# Filling a Hydrophobic Groove with a Charged Rim: A Minibinder Against a DUF721 Domain-Containing Protein

The surface covered here is built mostly from helices. One helix near the start of the target chain and several near its end present leucine, isoleucine and valine side chains, with a short strand and a loop at the margins. Acidic and basic residues sit among and around these greasy patches, so a binder must satisfy both kinds of neighbor.

The target is the DUF721 domain-containing protein from *Micavibrio aeruginosavorus*; the sequence shown may be one domain of it. The binder is a 68-residue minibinder with four helices. Every structure below is a computed model, and whether a mutation strengthened, weakened or preserved binding was also judged by computation, not by experiment.

Target sequence: MTGKIFSRKYIMLGRLVTHWADIVGADVADRCHPAELRFRKVPNQKHAEVSLDIAAGSADATLLHYRKDLILERINQIFGEQLVAAIRFVPLVVSEQDRKKRAAALRPRKPLSATQSLELNQLLEKVEDPDIKERLARLGTSILQDRQT

Starting binder sequence: SASFLDRLARGGSLASRTARGLQEAYRSRNIELVRVFMRLARFRADRIPFRSVAYAAKAMLEELEEEQ

Computed backbone of the complex, before any changes:
């Protein structure tokens, strides 16, 4: 596997996120999101079959299923070819949000490790504006501290 | 198109703050800052909101780099 294939998945998902309201409809776009692209090798085929997992609640999944052919058409128009062949609906992960809110309220934040601090400082090395650098350092510290749970 | 990212950006979560920063960097066509926000979001790409921000940032970087 080369870096091209890994980058292709990230690029495809990024395009979907960027155009999401146009793909699924403005009426549901804020209640669902693309979750994963799955590539499956098919025997005797040159190209893998691609499917999209959409995270949505059960009521919205029913609506989106009704729109399935239109959603697929719009996705493939964005990619310029018939790449995605199927859609699958997966549950929204609500418990992660509740767990994160509860954990943040109950636990003191741990200091960053030396490795985490070095990684963050290297990330910000090229940011020249000191006010922006300070804001980004605070944000990055908070994100890394959230990861420790 | 950008409705999920716009809605995420309105919230108070860490992912929301990252999404807002990414959008500002993108509007300013600041490739370096878009890359910084992508890498920040990747710290928590195990979580869907952060993963979505990272995916959006990657697409924005590709677009900006192609505008050369």
């Amino acid at each position: 596997m080369t870096g091209k294939i890994f980058s292709r998945k990230y690029i495809m998902l990024g395009r979907l996120v960027t155009h999401w309201a146009d793909i699924v409809g403005a009426d549901v776009a804020d209640r669902c999101h693309p979750a994963e692209l799955r590539f499956r090798k098919v025997p005797n085929q040159k190209h893998a079959e691609v499917s999209l997992d959409i995270a949505a609640g059960s009521a919205d999944a029913t609506l989106l299923h009704y729109r399935k052919d239109l959603i697929l058409e719009r996705i493939n128009q964005i990619f310029g070819e018939q790449l995605v062949a199927a859609i699958r609906f997966v549950p929204l992960v609500v418990s992660e949000q509740d767990r994160k809110k509860r954990a943040a309220a109950l636990r003191p934040r741990k200091p960053l490790s030396a490795t985490q601090s070095l990684e963050l400082n290297q990330l910000l090395e090229k940011v020249e504006d000191p006010d922006i650098k300070e804001r980004l350092a605070r944000l990055g510290t908070s994100i890394l501290q959230d990861r420790q749970t | 198109s950008a409705s999920f990212l716009d809605r995420l950006a309105r919230g108070g979560s860490l992912a929301s703050r990252t999404a807002r920063g990414l959008q500002e960097a993108y509007r300013s066509r600041n490739i370096e800052l878009v890359r910084v926000f992508m890498r920040l979001a990747r710290f928590r790409a195990d979580r869907i909101p952060f993963r979505s921000v990272a995916y959006a940032a990657k697409a924005m970087l590709e677009e900006l780099e192609e505008e050369q």

In the starting model, binder helix 3 lay along the target's later helices: Leu40 and Val36 rested on target Leu123, Phe37 on Leu136, and Phe43 on a pocket including Leu123, Ile143 and Leu144. Binder Arg44 paired with target Asp146. Helix 4 reached the target's first helix, where binder Tyr55 met Tyr10 and Leu13. Helix 2 placed Leu14 against Ser142, Ile143 and Asp146. Each step below altered the current lead, meaning the best-ranked design up to that point.

## Step 1: Leu40Lys

The mutation Leu40Lys, in binder helix 3, ranked worse than the starting design, which stayed the current lead. Leu40 had packed against target Leu123. With lysine there, the model no longer settled on a dependable placement, so no new contacts can be read. A likely reason is that a charged side chain is a poor match for a leucine-lined surface.

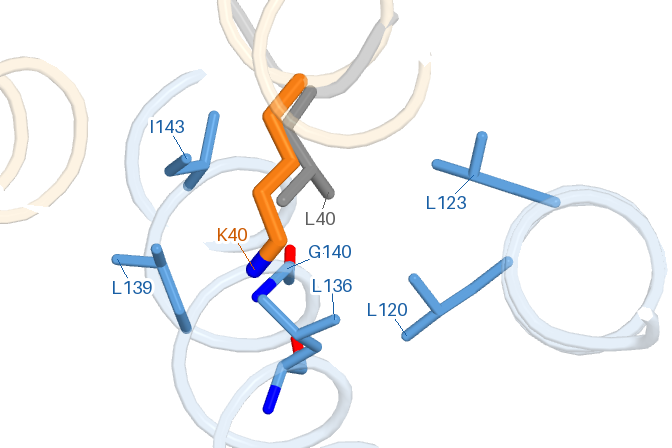
Leu40Lys, with the old side chain in gray, the new one in orange and target residues, including Leu123, Leu136 and Ile143, in blue. These views use one predicted model apiece and draw its polar contacts as dashes; a bond that most other predictions lack is treated as absent in the text.

## Step 2: Tyr55Phe

Tyr55Phe, in helix 4, ranked better and became the current lead. The mutation removes only a hydroxyl group. Tyr55 had packed on target Tyr10 and Leu13, whereas Phe55 held no steady contact in the new model. The whole binder shifted: Leu5 now met target Ile132 and Arg135, and Ser13 met Thr149, while Phe4 left His33, Arg7 left Asp30 and Leu14 left Asp146. The local contacts do not explain the gain, which may owe something to the new overall placement.

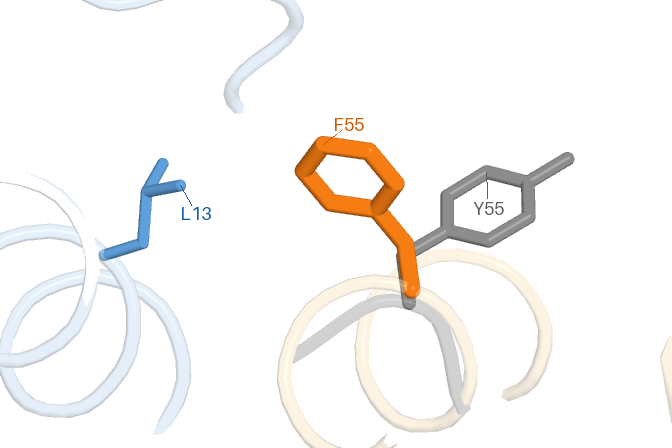
Tyr55Phe on binder helix 4, shown with target Leu13.

## Step 3: Thr18Tyr/Arg20Glu/Arg47Gln/Glu66Leu

Thr18Tyr, Arg20Glu, Arg47Gln and Glu66Leu, made together, ranked far worse, and the current lead was kept. In that lead, Arg47 formed a salt bridge with target Asp146, though it also sat near the like-charged Arg102. Thr18 touched target Leu139 and Ile143 only lightly, Arg20 grazed Thr18 of the target, and Glu66 had no steady contact. The variant could not be placed reliably. Loss of the positive charge facing Asp146 may have contributed, but the four mutations cannot be separated.

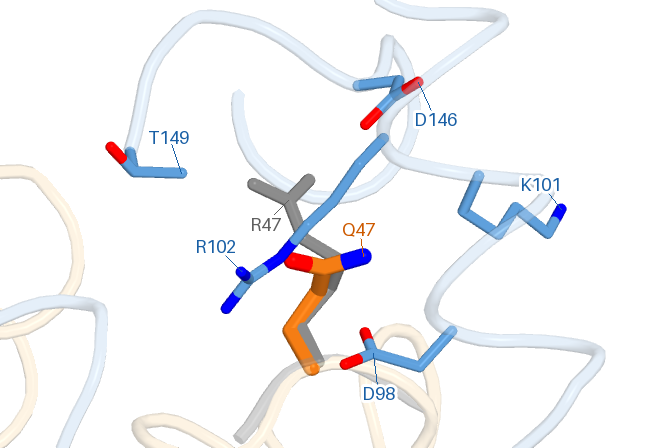
Arg47Gln, shown with target Asp98, Lys101, Arg102, Asp146 and Thr149.

## Step 4: Glu32Leu

Glu32Leu, in helix 3, ranked better and became the current lead. Glu32 had made only a slight contact with target Lys126. Leu32 packed on both Lys126 and Val127, while the contact between binder Ser13 and target Thr149 disappeared. The improvement fits the exchange of a charged side chain for a hydrophobic one beside a valine.

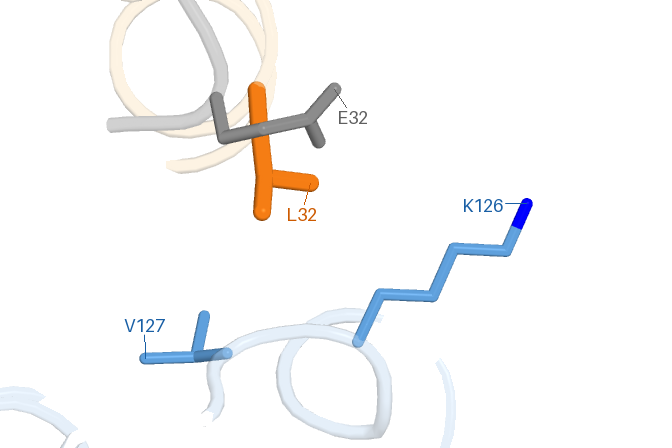
Glu32Leu, shown with target Lys126 and Val127.

## Step 5: Phe37Ile/Ile48Leu/Arg51His/Met60Leu

Phe37Ile, Ile48Leu, Arg51His and Met60Leu together ranked worse, so the lead did not change. Residue 37 stayed on target Leu136 throughout. The others changed as the binder shifted: residue 48 moved from a patch around Cys32, His33 and Leu92 to one around Leu13, Pro34 and Ala35. Arg51 had bonded to the backbone of target Val93 and formed a salt bridge with Asp98; His51 instead bonded to the backbone of Tyr10 and packed on Tyr10 and Leu13. Residue 60 lost its light touch on Tyr10 and Gly14. Losing the Asp98 salt bridge is one plausible cost, though no single mutation can be blamed.

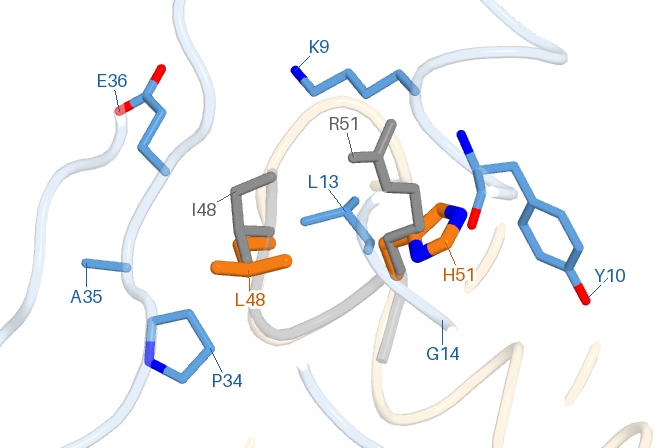
Ile48Leu and Arg51His, shown with target residues including Tyr10, Leu13, Pro34 and Ala35.

## Step 6: Asp6Leu/Phe43Tyr/Ser52Trp/Lys58Glu

Asp6Leu, Phe43Tyr, Ser52Trp and Lys58Glu, introduced together, ranked far better and became the current lead. Ser52 had packed only on target Val17. Trp52 covered Tyr10, Leu13, Val17 and Pro34, and its side chain hydrogen-bonded to the backbone of Pro34. Tyr43 kept the hydrophobic pocket around Leu123 and Leu144, and its own backbone bonded to target Arg147. Residues 6 and 58 had no steady target contact before or after. Elsewhere, Arg44 gained packing on Asp146 and Arg147, while Arg47 lost its salt bridge with Asp146. The broad aromatic surface of Trp52 is a likely contributor, but this step does not isolate it.

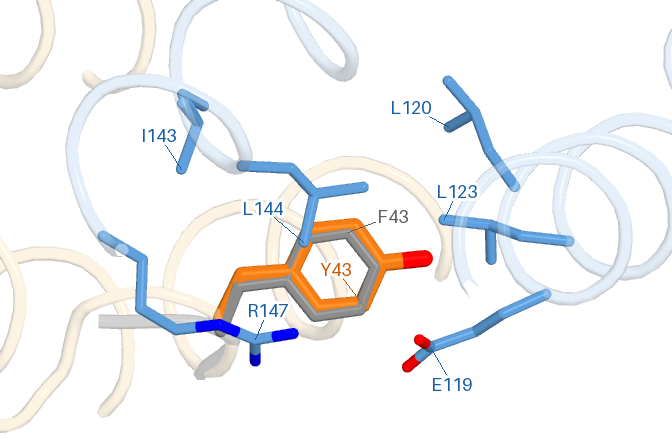
Phe43Tyr, shown with target Glu119, Leu123, Ile143, Leu144 and Arg147.

## Step 7: Ala2Ile/Leu14Tyr/Arg44Tyr/Ala59Gln

Ala2Ile, Leu14Tyr, Arg44Tyr and Ala59Gln together ranked far worse, and the lead stood. Three of these positions had been in use: Leu14 packed on target Ser142, Ile143 and Asp146; Arg44 packed on Ile143, Asp146 and Arg147 and formed a salt bridge with Asp146; and Ala59 sat against Ser7 and Ile11. Ala2 made no steady contact. The variant had no trustworthy placement. Tyrosine cannot replace arginine's positive charge opposite Asp146, which may be part of the loss.

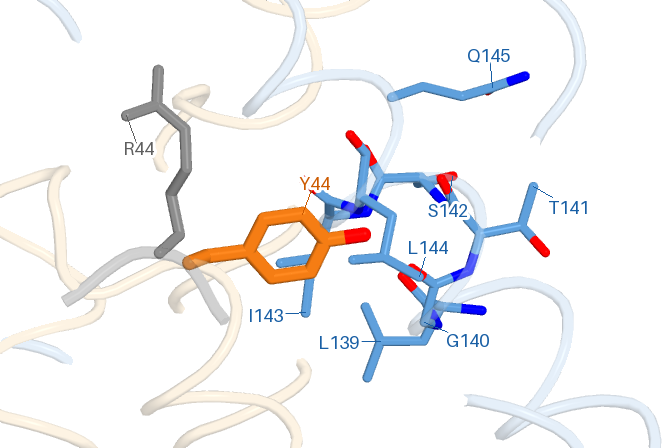
Arg44Tyr, shown with target residues including Leu139, Ser142, Ile143 and Leu144.

## Step 8: Thr18Glu/Leu32Phe/Leu40Met/Ala56Val

Thr18Glu, Leu32Phe, Leu40Met and Ala56Val together left predicted binding far weaker, and the lead was retained. Leu32 had packed on target Lys126 and Val127, and Leu40 on Leu123. Thr18 and Ala56 had made only light contacts, the former with Leu139 and Ile143, the latter with Tyr10, Ile11 and Gly14. No reliable arrangement emerged for the variant. A negative charge at residue 18, near hydrophobic neighbors, is one possible problem among four.

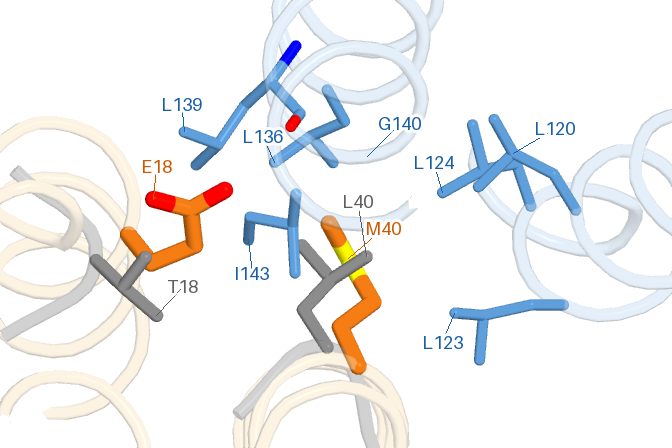
Leu40Met and Thr18Glu, shown with target residues including Leu123, Leu136, Leu139 and Ile143.

## Step 9: Ala19Thr

Ala19Thr, in helix 2, ranked far worse; the lead was unchanged. Ala19 had packed on target Val17 and Thr18, but Thr19 only grazed Val17. Nearby, the side chain of binder Gln23 now bonded to the backbone of Val17, and Tyr26 reached Thr18. Against that, Arg20 lost Thr18, Arg44 lost Asp146 and Ile48 lost His33. Threonine's extra bulk in a place that had held a small alanine is a reasonable explanation.

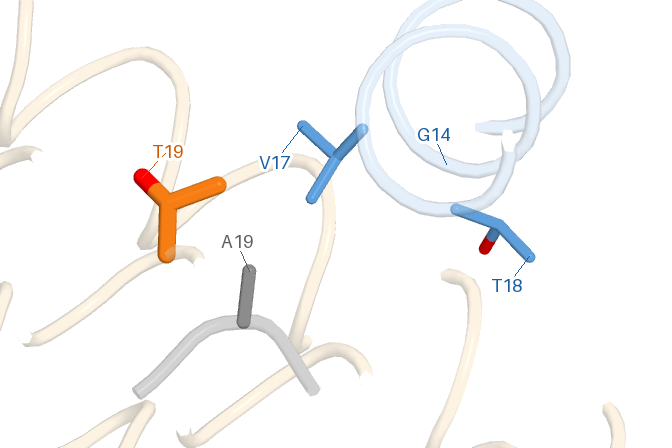
Ala19Thr, shown with target Gly14, Val17 and Thr18.

## Step 10: Glu58Leu

Glu58Leu, in helix 4, ranked about the same as the lead, which was not replaced. Neither side chain made steady contact with the target, which fits the lack of any clear effect. Elsewhere, Arg44 lost its packing on target Asp146, and Arg47 came close to the like-charged Lys101.

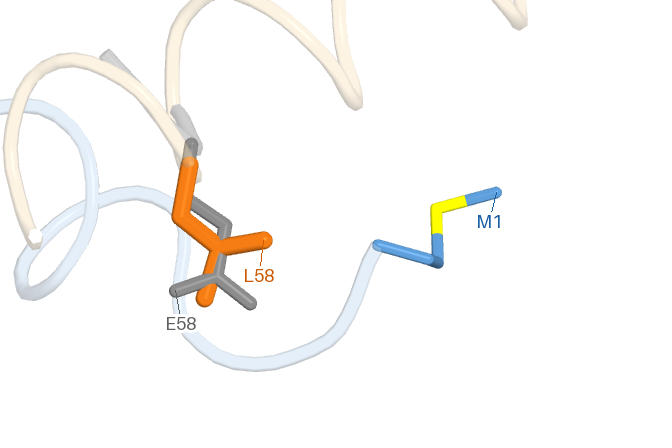
Glu58Leu, shown with target Met1.

## Step 11: Gln23Met

Gln23Met, in helix 2, gave far weaker predicted binding, and the lead was kept. Gln23 had packed on target Arg15 and Thr18; Met23 made no steady contact. The binder shifted as well. Leu5 lost Ile132 and Arg135, and Ala19 lost Val17, although Trp52 gained His33, Phe55 gained Leu13 and Ala59 gained Gly14. Replacing a polar side chain beside a charged and a polar residue with a greasy one may account for part of this.

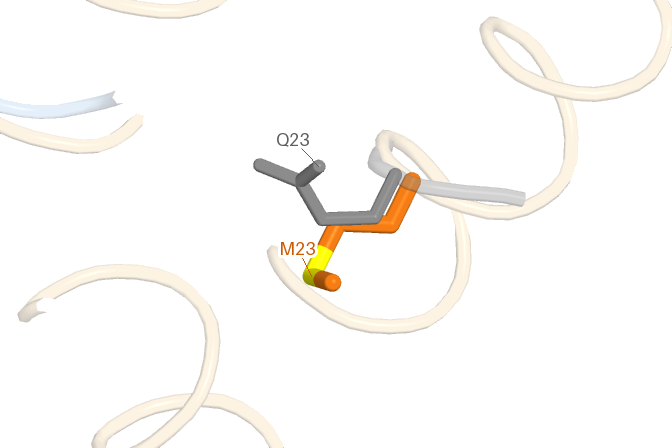
Gln23Met on binder helix 2, with no target residue close enough to be drawn.

## Step 12: Leu14His

Leu14His ranked far worse, leaving the lead in place. His14 stayed on target Ser142 and Ile143 but gave up Asp146. Contacts farther away were lost too: Gln23 with Thr18, Pro49 with Val17, and Met60 with Ile11. Histidine is more polar than leucine and so probably a weaker partner for Ile143.

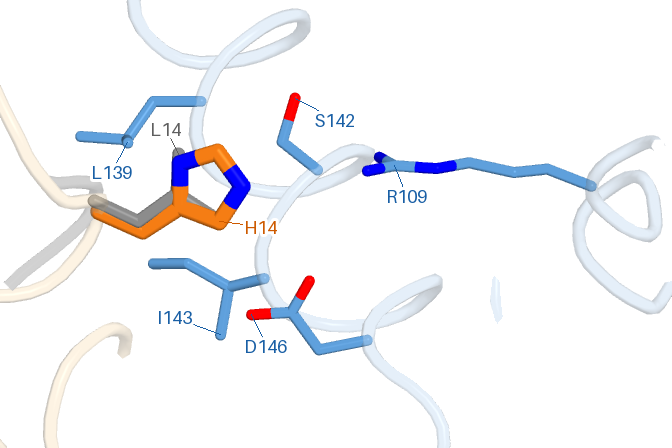
Leu14His, shown with target Arg109, Leu139, Ser142, Ile143 and Asp146.

## Step 13: Arg20Glu/Leu32Glu/Ile48Pro/Trp52Glu

Arg20Glu, Leu32Glu, Ile48Pro and Trp52Glu together ranked far worse, and the lead remained. Residue 20 still packed on target Thr18 and residue 48 on His33. The other two positions weakened: Glu32 only skimmed Lys126 and lost Val127, while Glu52 brushed Tyr10, Leu13, Pro34 and Ala35 where Trp52 had packed firmly and bonded to the backbone of Pro34. Putting charge in place of hydrophobic surface at 32 and 52 probably hurt, but their shares are unknown here.

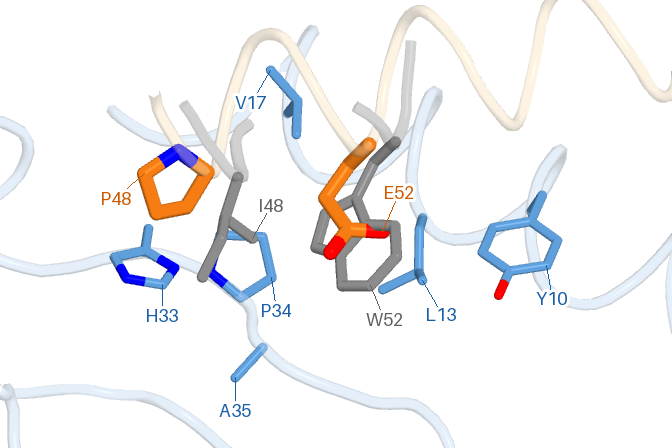
Trp52Glu and Ile48Pro, shown with target Tyr10, Leu13, Val17, His33, Pro34 and Ala35.

## Step 14: Arg44Trp

Arg44Trp, in helix 3, ranked far worse, and the lead held. Arg44 had packed on target Ile143, Asp146 and Arg147, while its side chain bonded to the backbone of Asp146 and formed a salt bridge with that residue. Trp44 had no dependable placement. Tryptophan offers more surface but no positive charge to answer Asp146, which likely matters here.

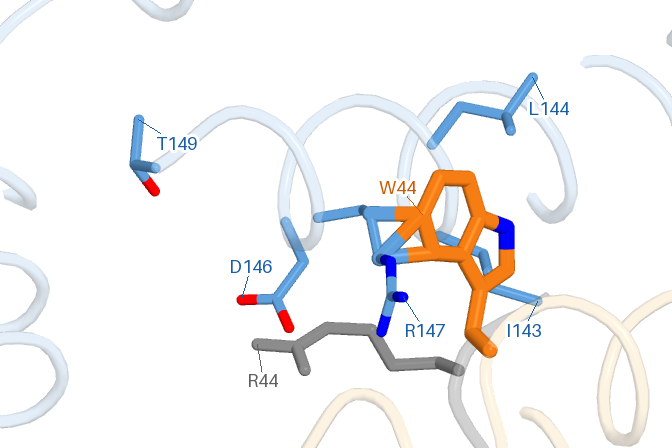
Arg44Trp, shown with target Ile143, Leu144, Asp146, Arg147 and Thr149.

## Step 15: Glu62Asp

Glu62Asp, in helix 4, ranked about the same, so the lead stayed as it was. Glu62 had only a faint contact with target Ser7, and Asp62 had none that lasted. The mutation keeps the negative charge and shortens the side chain, a small change at a position that contributed little contact.

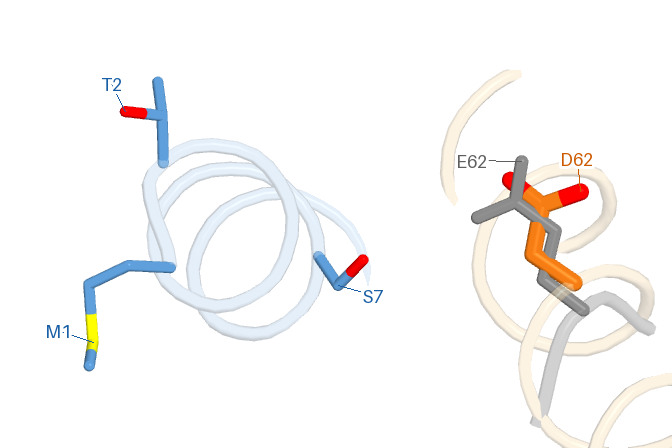
Glu62Asp, shown with target Met1, Thr2 and Ser7.

## Step 16: Leu33Met

Leu33Met, in helix 3, also ranked about the same, and the lead was not replaced. Leu33 had lightly touched target Val127, Ile132 and Leu136; Met33 packed on Leu136. Arg47 regained a salt bridge with Asp146, but Tyr43 lost its packing on Glu119 and its backbone bond to Arg147, and Arg44 lost packing on Asp146. Both side chains are hydrophobic, which fits the near-even result.

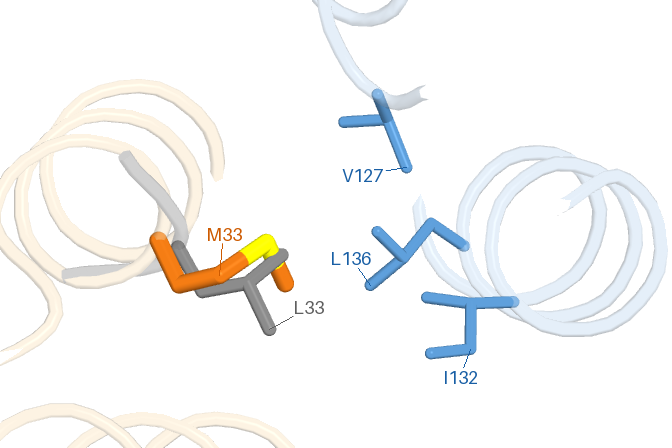
Leu33Met, shown with target Val127, Ile132 and Leu136.

## Step 17: Ala15Asp/Ala19Leu/Leu32Phe/Arg39Lys

Ala15Asp, Ala19Leu, Leu32Phe and Arg39Lys together ranked far worse, and the lead stood. Ala15 had lightly touched target Val17, Ala19 had packed on Val17 and Thr18, Leu32 on Lys126 and Val127, and Arg39 on Leu123. The variant found no dependable placement. Added bulk at residue 19 could be one cause, but the combination hides each mutation's share.

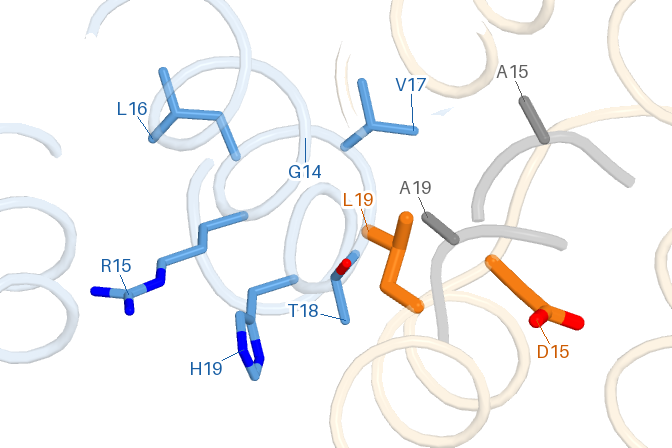
Ala19Leu and Ala15Asp, shown with target residues including Arg15, Val17 and Thr18.

## Step 18: Trp52Glu

Trp52Glu, now on its own, ranked far worse, and the lead was retained. Glu52 kept only slight contact with target Tyr10 and Leu13, losing Val17, Pro34 and the bond to the Pro34 backbone. The binder shifted; Leu5 lost Ile132 and Arg135, and Ala19 lost Val17, while Val36 gained Leu136. A small charged side chain is a poor substitute for a large aromatic one on this mostly hydrophobic patch. This single mutation was enough to bring a large predicted loss.

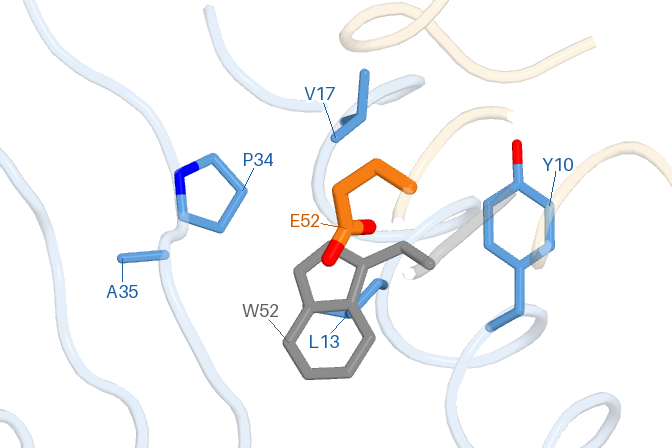
Trp52Glu, shown with target Tyr10, Leu13, Val17, Pro34 and Ala35.

## Step 19: Glu58Met

Glu58Met ranked far worse, and the lead was kept. Met58 gained packing on target Tyr10, where Glu58 had no steady contact. Yet the binder shifted, with Leu5 losing Ile132 and Arg135 and Ala19 losing Val17, while Phe4 gained Val17 and Val36 gained Leu136. Hydrophobicity alone cannot explain the result, since leucine at this position was neutral. The contacts leave the cause open.

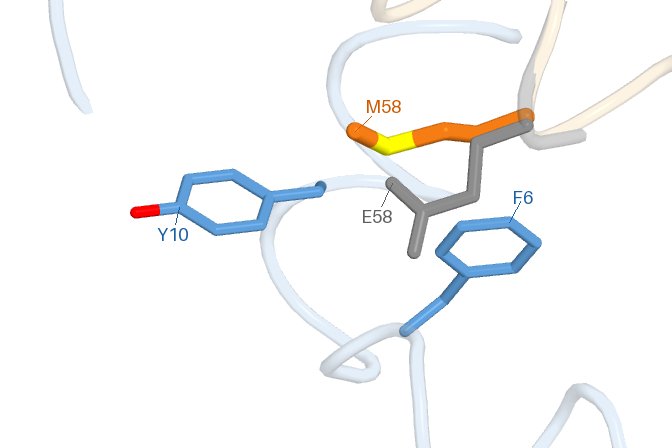
Glu58Met, shown with target Phe6 and Tyr10.

## The Best Design

The best design overall was the lead established at step 6. It carries Asp6Leu, Glu32Leu, Phe43Tyr, Ser52Trp, Tyr55Phe and Lys58Glu, and it ranked far better than the starting design.

Final binder sequence: SASFLLRLARGGSLASRTARGLQEAYRSRNILLVRVFMRLARYRADRIPFRWVAFAAEAMLEELEEEQ

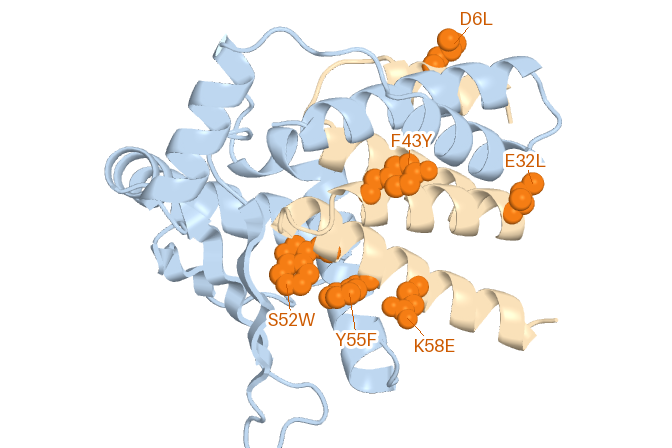
The whole final complex, with the target in pale blue, the binder in pale orange and the side chains that differ from the start as orange spheres.

## What This Target Wants from a Binder

The predictions favor a binder that matches hydrophobic surface with hydrophobic side chains and keeps its charges where the target can answer them. On helix 4, a large aromatic at residue 52 suits the patch of target Tyr10, Leu13, Val17 and Pro34. Tryptophan arrived there in a favorable group, and replacing it alone with glutamate was costly. At residue 55, phenylalanine ranked above tyrosine, though the contacts do not say why.

On helix 3, leucine is favored at residue 40 over lysine, and at residue 32 over glutamate, beside Val127. Phenylalanine at 32 appeared only in groups that ranked far worse, so its own effect is unknown. Arg44 should be kept: it answers Asp146, and tryptophan there was strongly disfavored. Tyrosine at residue 43 belongs to the best design, but its separate value was never isolated.

Helix 2 is exacting. The predictions favor leucine at 14 over histidine, a small alanine at 19 over threonine, and a polar glutamine at 23 over methionine.

Residues 33 and 62 tolerated conservative mutations. Residue 58 calls for more caution: leucine was neutral there, but methionine was strongly disfavored despite gaining a contact. Adding a contact is therefore no guarantee of stronger predicted binding, especially when the whole binder shifts. What the predictions most clearly advise against is charge on the greasy patches, loss of the arginine facing Asp146, and extra bulk where helix 2 sits against Val17 and Thr18.